# Designing a minibinder against a bacterial cyclase

Target, a bacterial cyclase: MVTLMVFHEVDDVAHWLASPKREELFGPLGIKVRAFRDPQGSNRVGVLVETPDMDTWHAALQTDQALAAMKHDGVRPDTILELTEG

Starting binder, 91 residues: SSGPDRREMRRLRRKIRRLVRRVQRLLRENENSDDPAVRDLVDYYKEGLARLKNAARQAQTPAALRSTLRRARGLYRLLRRRLRGLAEAAQ

Modelled complex:
Amino acid sequence: MVTLMVFHEVDDVAHWLASPKREELFGPLGIKVRAFRDPQGSNRVGVLVETPDMDTWHAALQTDQALAAMKHDGVRPDTILELTEG
Amino acid sequence: SSGPDRREMRRLRRKIRRLVRRVQRLLRENENSDDPAVRDLVDYYKEGLARLKNAARQAQTPAALRSTLRRARGLYRLLRRRLRGLAEAAQ
């Protein structure tokens, strides 16, 4: 298992948090995600990701399902930042 | 602001403008695609490009422009990867 952190902004935090789309996309692939929000109420969110390997992670993100999920959940693609374990 | 800061900001703005033009070109080249997934991708990234251009316009420090440049590079790389992925899926 590989761990990474993803940070980005969203249009609406409550909508993003409530969305089933992350589990629908990642669950079948053995990718576990935990969602985090800014306690000060900004539009910034985070995701802690556990994935079998980085190829599985990158492949999931290149699908039509991933695009539809990001649009539905209001993810702002210009703000995406991925950080791996140091 | 100081002279070195003004020179750095001009340099960063030039780099950001080049990336914005590259993203705009990719979007224009694909906006009339027969593939609805490609058209959806274009619409989605136009929103990201608009936010990026606004951030560049509002930036008043080298640090803000460096952040904007990082975002521009990320947006361009992601757009290219997704366009390639959709083209390969359509084959």
């Amino acid at each position: 298992m590989v761990t990474l952190m993803v940070f980005h902004e969203v249009d609406d935090v409550a909508h993003w948090l409530a969305s089933p789309k992350r589990e629908e996309l990642f669950g079948p692939l053995g990718i576990k995600v935990r969602a985090f929000r800014d306690p000060q109420g900004s539009n910034r969110v985070g995701v802690l990701v556990e994935t079998p390997d980085m190829d599985t992670w990158h492949a999931a993100l290149q699908t039509d399902q991933a695009l539809a999920a990001m649009k539905h959940d209001g993810v702002r693609p210009d703000t995406i930042l991925e950080l791996t374990e140091g | 602001s100081s002279g070195p800061d003004r020179r750095e900001m001009r340099r960063l703005r030039r780099k950001i403008r080049r990336l914005v033009r590259r993203v705009q070109r990719l979007l224009r080249e694909n906006e009339n695609s027969d593939d609805p997934a490609v058209r959806d991708l274009v619409d989605y990234y136009k929103e990201g490009l608009a936010r990026l251009k606004n951030a560049a316009r509002q930036a008043q420090t080298p640090a803000a422009l460096r952040s904007t440049l990082r975002r521009a590079r990320g947006l361009y790389r992601l757009l290219r990867r997704r366009l390639r992925g959709l083209a390969e899926a359509a084959q």

The site spans target residues His58 to Leu81, mostly helix and loop. It mixes nonpolar side chains (Leu61, Leu67, Met70, Pro77) with charged ones (Asp64, Lys71, Arg76, Asp78), and the binder faces it with its second and third helices.

All structures and outcomes are computed, with each effect inferred by comparing predicted interfaces rather than by experiment. Every substitution is in the binder, made on the running best, which is initially the starting design.

## Gly48Glu + Arg82Asn

How does Gly48Glu + Arg82Asn change predicted binding? It erodes it severely, and no reliable complex emerges. Gly48 lies near the target's Asp78, where a glutamate could bring crowding and repulsion. Arg82 hydrogen-bonds to the target's Leu61 backbone and rests on Met70, perhaps beyond asparagine's reach. Either change could be responsible.

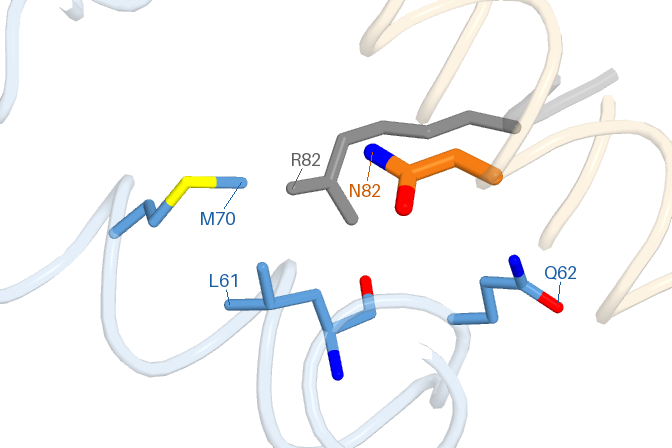
Arg82Asn near Leu61, Gln62 and Met70, with the old side chain gray, the new one orange and target residues blue. Throughout, dashed lines are the polar contacts of just the one model drawn; some don't hold up in repeat predictions, and the text doesn't count them.

## Ala37Thr

What does Ala37Thr do to binding? It is predicted to strengthen it. Ala37, in helix 2, only grazes the target's Asp64 and Leu67, whereas threonine settles against Asp64. A slightly larger, polar side chain plausibly suits this acidic neighbor. This design becomes the running best.

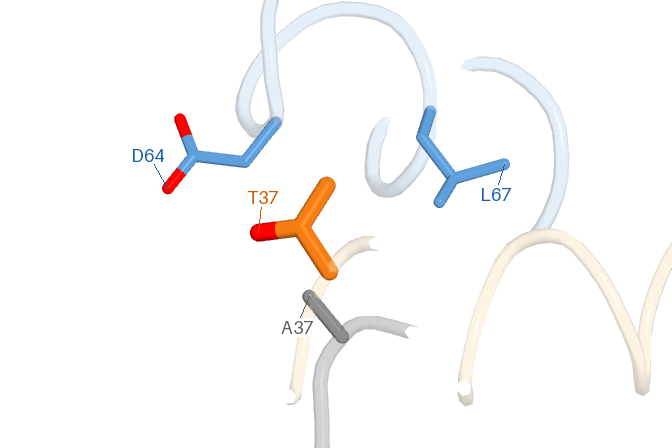
Ala37Thr beside target Asp64 and Leu67.

## Leu75Lys

How should Leu75Lys rank against the running best? Far below it, with no dependable pose predicted. Leu75, in helix 3, lies against the target's Pro77 and Asp78. Lysine might seem a good partner for the aspartate, but losing nonpolar cover over the proline probably matters more.

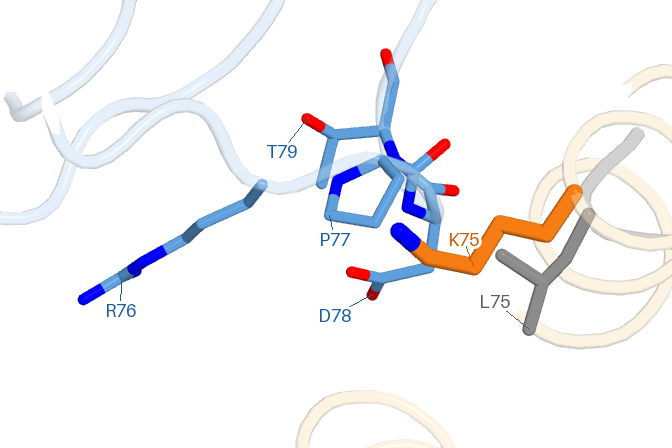
Leu75Lys laid onto the earlier design's pose, with target Arg76, Pro77, Asp78 and Thr79.

## Leu41Tyr + Gly85Val

Is Leu41Tyr + Gly85Val a stronger binder than the running best? No, it is predicted to be much weaker. Tyr41 keeps leucine's contact with the target's Leu67 and adds a hydrogen bond to the Leu61 backbone. Val85 presses on Gln62, which glycine only brushes. These added contacts do not explain the loss, though bulk at either position may disturb the fit.

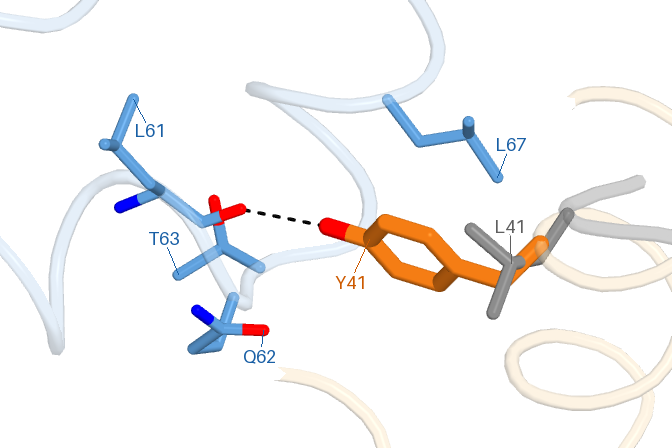
Leu41Tyr among target Leu61, Gln62, Thr63 and Leu67.

## Arg82Phe

How does Arg82Phe affect modelled binding? It boosts it greatly. In the running best, Arg82 in helix 3 only skims the target's Leu61, Gln62 and Met70. Phenylalanine sits firmly against Leu61, Gln62 and Leu67, although the binder's Tyr44 stops packing against Val75. This largely nonpolar patch appears to suit an aromatic ring better than a flexible, charged chain. Phe82 joins Thr37 in the running best.

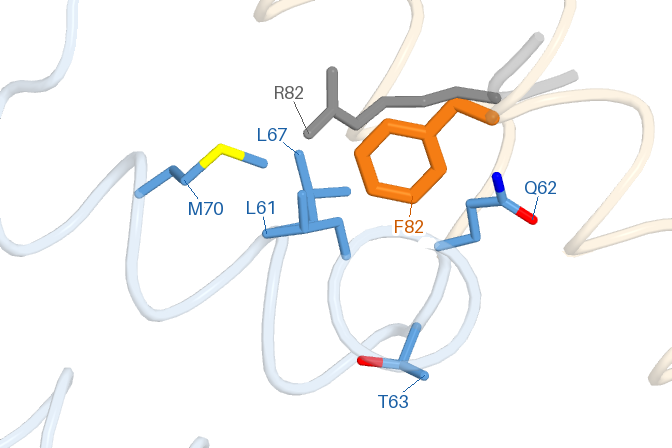
Arg82Phe with target Leu61, Gln62, Thr63, Leu67 and Met70.

## Leu75Asp

What does Leu75Asp do to binding? It weakens it drastically in the prediction, leaving no trustworthy pose. Aspartate would replace leucine's contact with the target's Pro77 and Asp78 with a negative charge beside that acid. Since lysine also fares badly, the position probably needs nonpolar character rather than a particular charge.

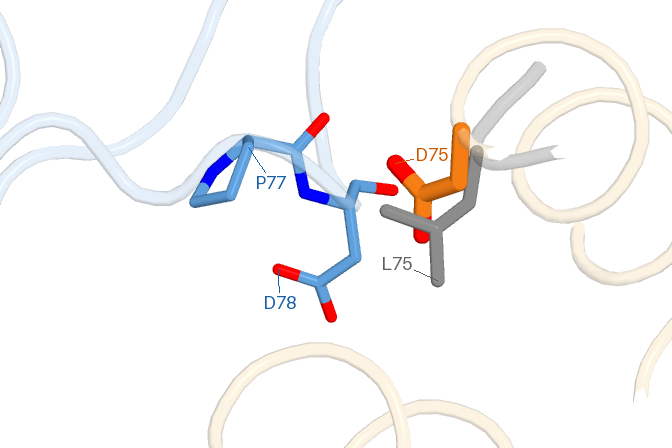
Leu75Asp next to target Pro77 and Asp78.

## Tyr44Ile

Where should Tyr44Ile rank in predicted binding? Far below the running best. From helix 2, Tyr44 spans the target's Leu67, Met70, Lys71 and Pro77 and hydrogen-bonds to the Val75 backbone. Isoleucine retains only Lys71 and Pro77, apparently lacking both the reach and the hydroxyl. Elsewhere, the binder's Asp40 gains a salt bridge to Lys71, while its Leu78 loses hold of Ile80.

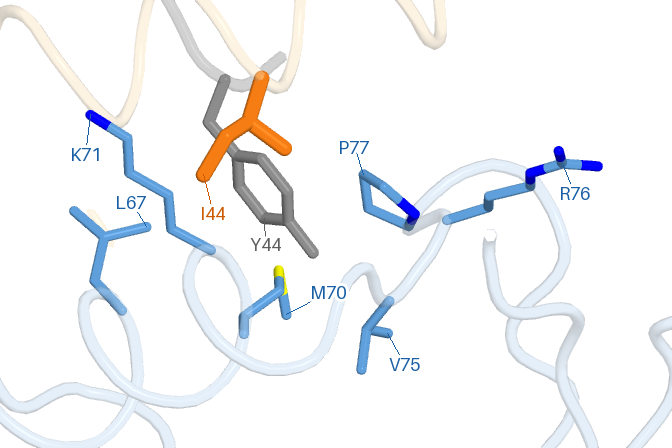
Tyr44Ile with target Leu67, Met70, Lys71, Val75, Arg76 and Pro77.

## Tyr44Leu + Arg51Val

Does Tyr44Leu + Arg51Val bind more strongly than the running best? No, it is computed to be far weaker, with no credible docked arrangement. Leucine cannot supply Tyr44's hydrogen bond or broad ring, and valine cannot reproduce Arg51's salt bridge to the target's Asp78. Both losses may contribute.

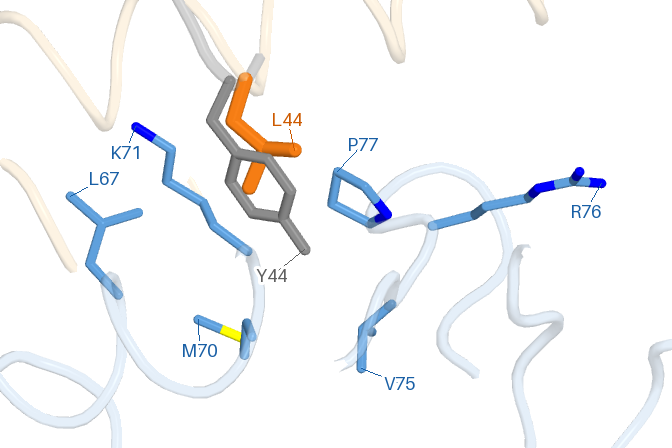
Tyr44Leu laid onto the earlier design's pose, with target Leu67, Met70, Lys71 and Val75 to Pro77.

## Ala56Ile

How does Ala56Ile change predicted binding? It leaves it about as is. Neither side chain at this helix 2 position makes lasting contact with the target, which probably explains the indifference. The running best keeps alanine.

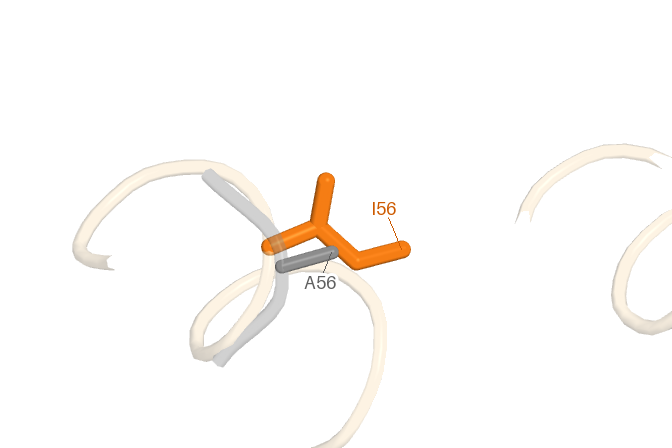
Ala56Ile, with no target residue close enough to draw.

## Tyr44Asp + Leu75Tyr

What does Tyr44Asp + Leu75Tyr do to binding? It is predicted to weaken it sharply, and no convincing pose remains. Aspartate puts a small, charged group where Tyr44 covers the target's Leu67, Met70 and Pro77. Tyr75 brings a larger, hydroxyl-bearing ring to leucine's place by Pro77 and Asp78. Earlier results make losing Tyr44 a likely cause, but Tyr75 cannot be judged separately.

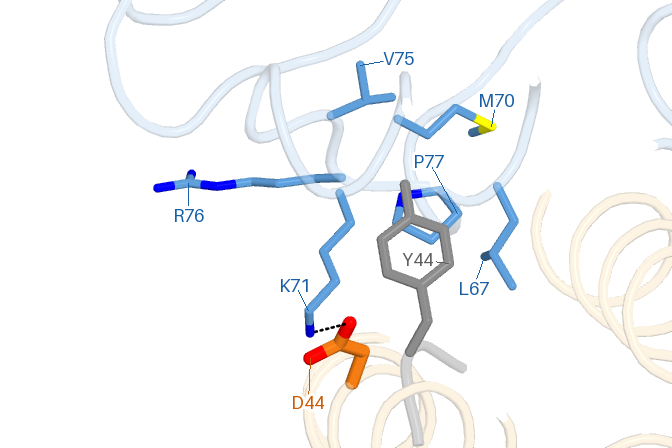
Tyr44Asp with target Leu67, Met70, Lys71, Val75, Arg76 and Pro77.

## Phe82Gly

How should Phe82Gly rank against the running best? Below it, by prediction. The ring's contacts with the target's Leu61, Gln62 and Leu67 shrink to a faint touch on Gln62. The binder's Asp40, Arg81 and Leu86 pick up Lys71, Gln62 and Asp64 respectively, but these seem a poor trade for uncovering the nonpolar patch.

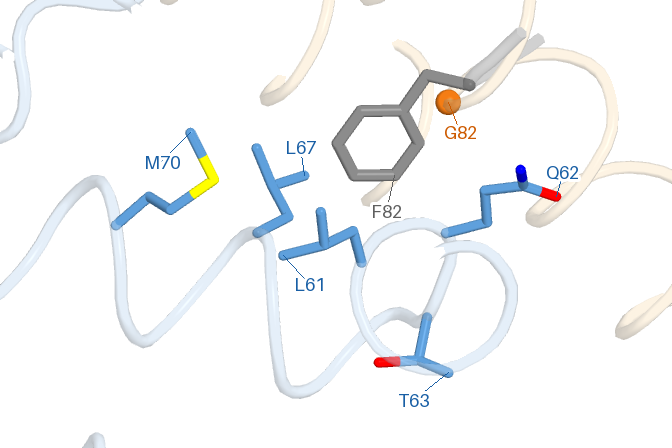
Phe82Gly with target Leu61, Gln62, Thr63, Leu67 and Met70.

## Leu75Phe

Is Leu75Phe a stronger binder than the running best? No, the two are predicted to be roughly equivalent. Phenylalanine covers the target's Pro77 and Asp78 as leucine does, supporting the idea that this position needs a nonpolar group. The binder's Arg70, Arg81 and Leu86 gain contacts with Leu81, His58 and Asp64 respectively, while its Leu78 slips off Ile80, to no net benefit. Leucine stays.

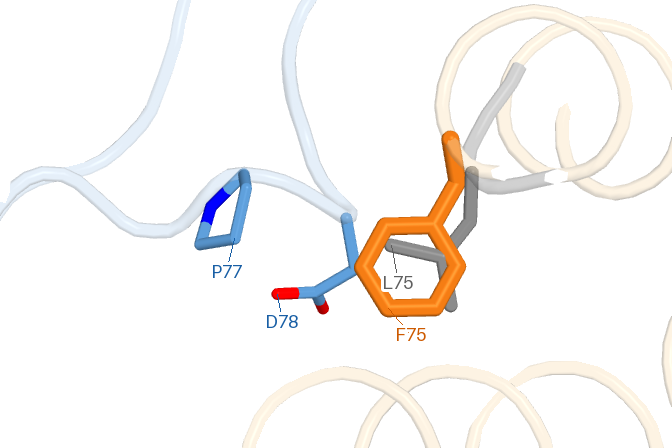
Leu75Phe beside target Pro77 and Asp78.

## Tyr45Phe + Ala56Ile

How does Tyr45Phe + Ala56Ile affect modelled binding? It boosts it. Phe45, in helix 2, rests on the target's Pro77 just as tyrosine does, and Ile56 still has no steady partner. Elsewhere, the binder's Asp40 forms a salt bridge with Lys71, Phe82 reaches Ala66 and Leu86 meets Asp64, while Leu78 releases Ile80.

Because Ala56Ile alone makes little difference, Tyr45Phe is the likelier source of the gain, perhaps by removing a hydroxyl from a nonpolar contact. Both substitutions enter the running best.

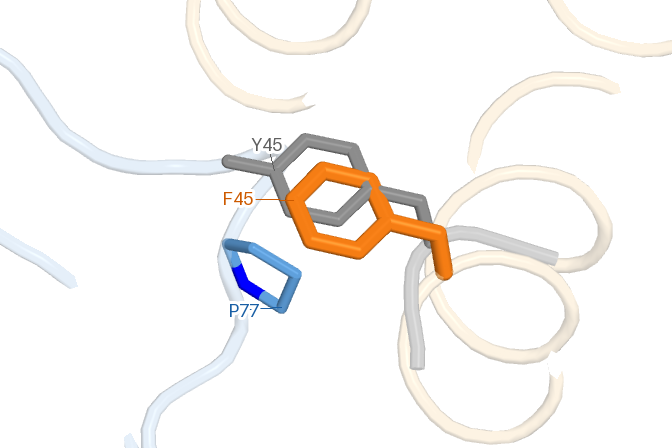
Tyr45Phe against target Pro77.

## Arg51Tyr + Leu78Lys

What does Arg51Tyr + Leu78Lys do to binding? The prediction is a steep weakening. Arg51 lies along the target's Arg76 and Asp78, forming a salt bridge with the latter, whereas tyrosine merely grazes these and Asp11. The binder's Lys78 contacts Ile80 more fully than leucine does, but brings charge into nonpolar surroundings. Its Leu86 also gains Thr63. The lost salt bridge and the misplaced charge are both plausible causes.

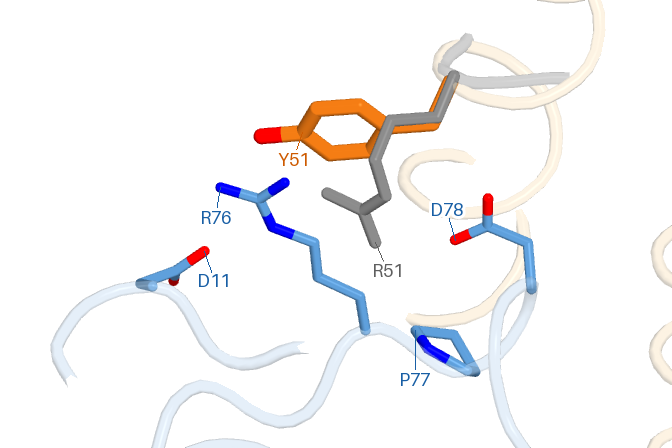
Arg51Tyr with target Asp11, Arg76, Pro77 and Asp78.

## Arg51Lys

Where should Arg51Lys rank in predicted binding? Far below the running best. Lysine remains near the target's like-charged Arg76 but loses the packing there and the salt bridge to Asp78. The binder's Arg71 also loses its hydrogen bond to the Asp78 backbone. Positive charge alone seems insufficient, with arginine's reach and flat guanidinium group probably needed.

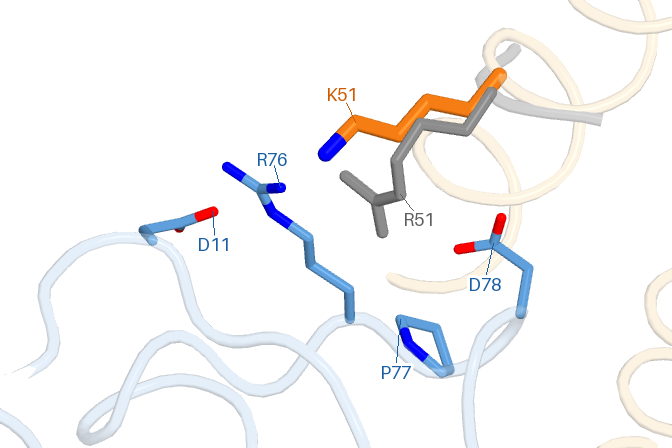
Arg51Lys with target Asp11, Arg76, Pro77 and Asp78.

## Gly85Ala

Does Gly85Ala bind more strongly than the running best? No, it is predicted to be much weaker. Alanine pushes against the target's Gln62, which glycine scarcely touches, and the binder's Phe82 loses Ala66. Even a methyl group may keep helix 3 from seating closely, which would also fit the earlier design containing Val85.

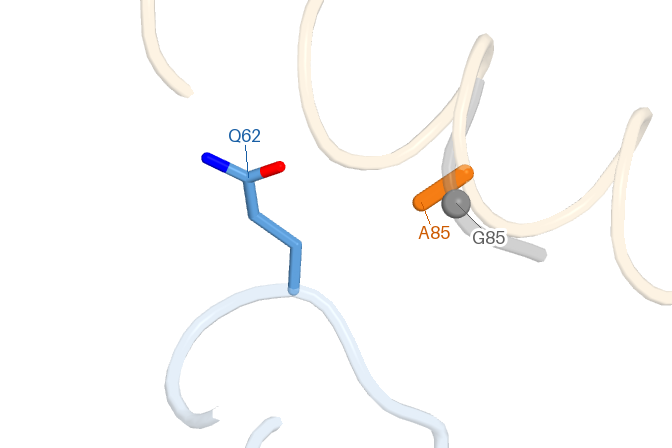
Gly85Ala beside target Gln62.

## What this target wants from a binder

The best design overall carries Ala37Thr, Tyr45Phe, Ala56Ile and Arg82Phe. It has a confidently modelled interface and is predicted to bind far better than the start.

Its sequence: SSGPDRREMRRLRRKIRRLVRRVQRLLRENENSDDPTVRDLVDYFKEGLARLKNAIRQAQTPAALRSTLRRARGLYRLLRRFLRGLAEAAQ

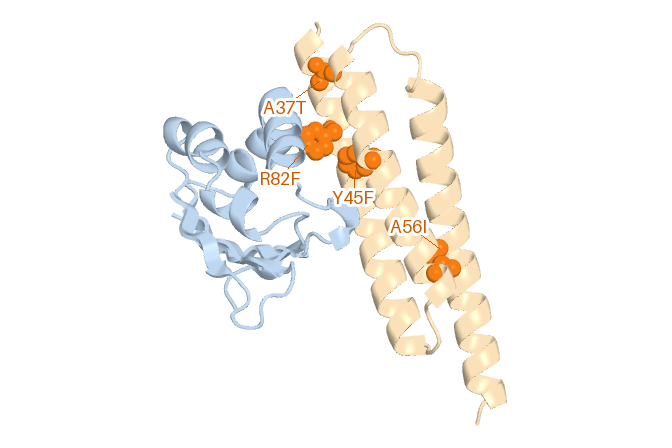
The final complex, with the target pale blue, the binder pale orange and side chains that differ from the start as orange spheres.

The predictions favor aromatic cover for the target's nonpolar surface. The binder's Phe82 lies across Leu61, Gln62, Ala66, Leu67 and Met70, and outperforms both arginine and glycine. Its Tyr44 links Leu67, Met70 and Lys71 to Pro77 while hydrogen-bonding to the Val75 backbone, and every design replacing it fares much worse. Leu41 adds contact with Leu67. Around the target's Pro77, the favored binder residues are phenylalanine at 45 and leucine or phenylalanine at 75.

The polar parts of the site favor specific partners. The binder's Arg51 and Arg71 form salt bridges with the target's Asp78, Asp40 pairs with Lys71, and Thr37 sits against Asp64. Position 56 appears to matter little.

The predictions argue against charge at binder position 75, smaller side chains at 44, replacing Arg51 even with lysine, and growing Gly85 toward the target's Gln62. An extra contact helps little if it disturbs the fit of these anchoring residues.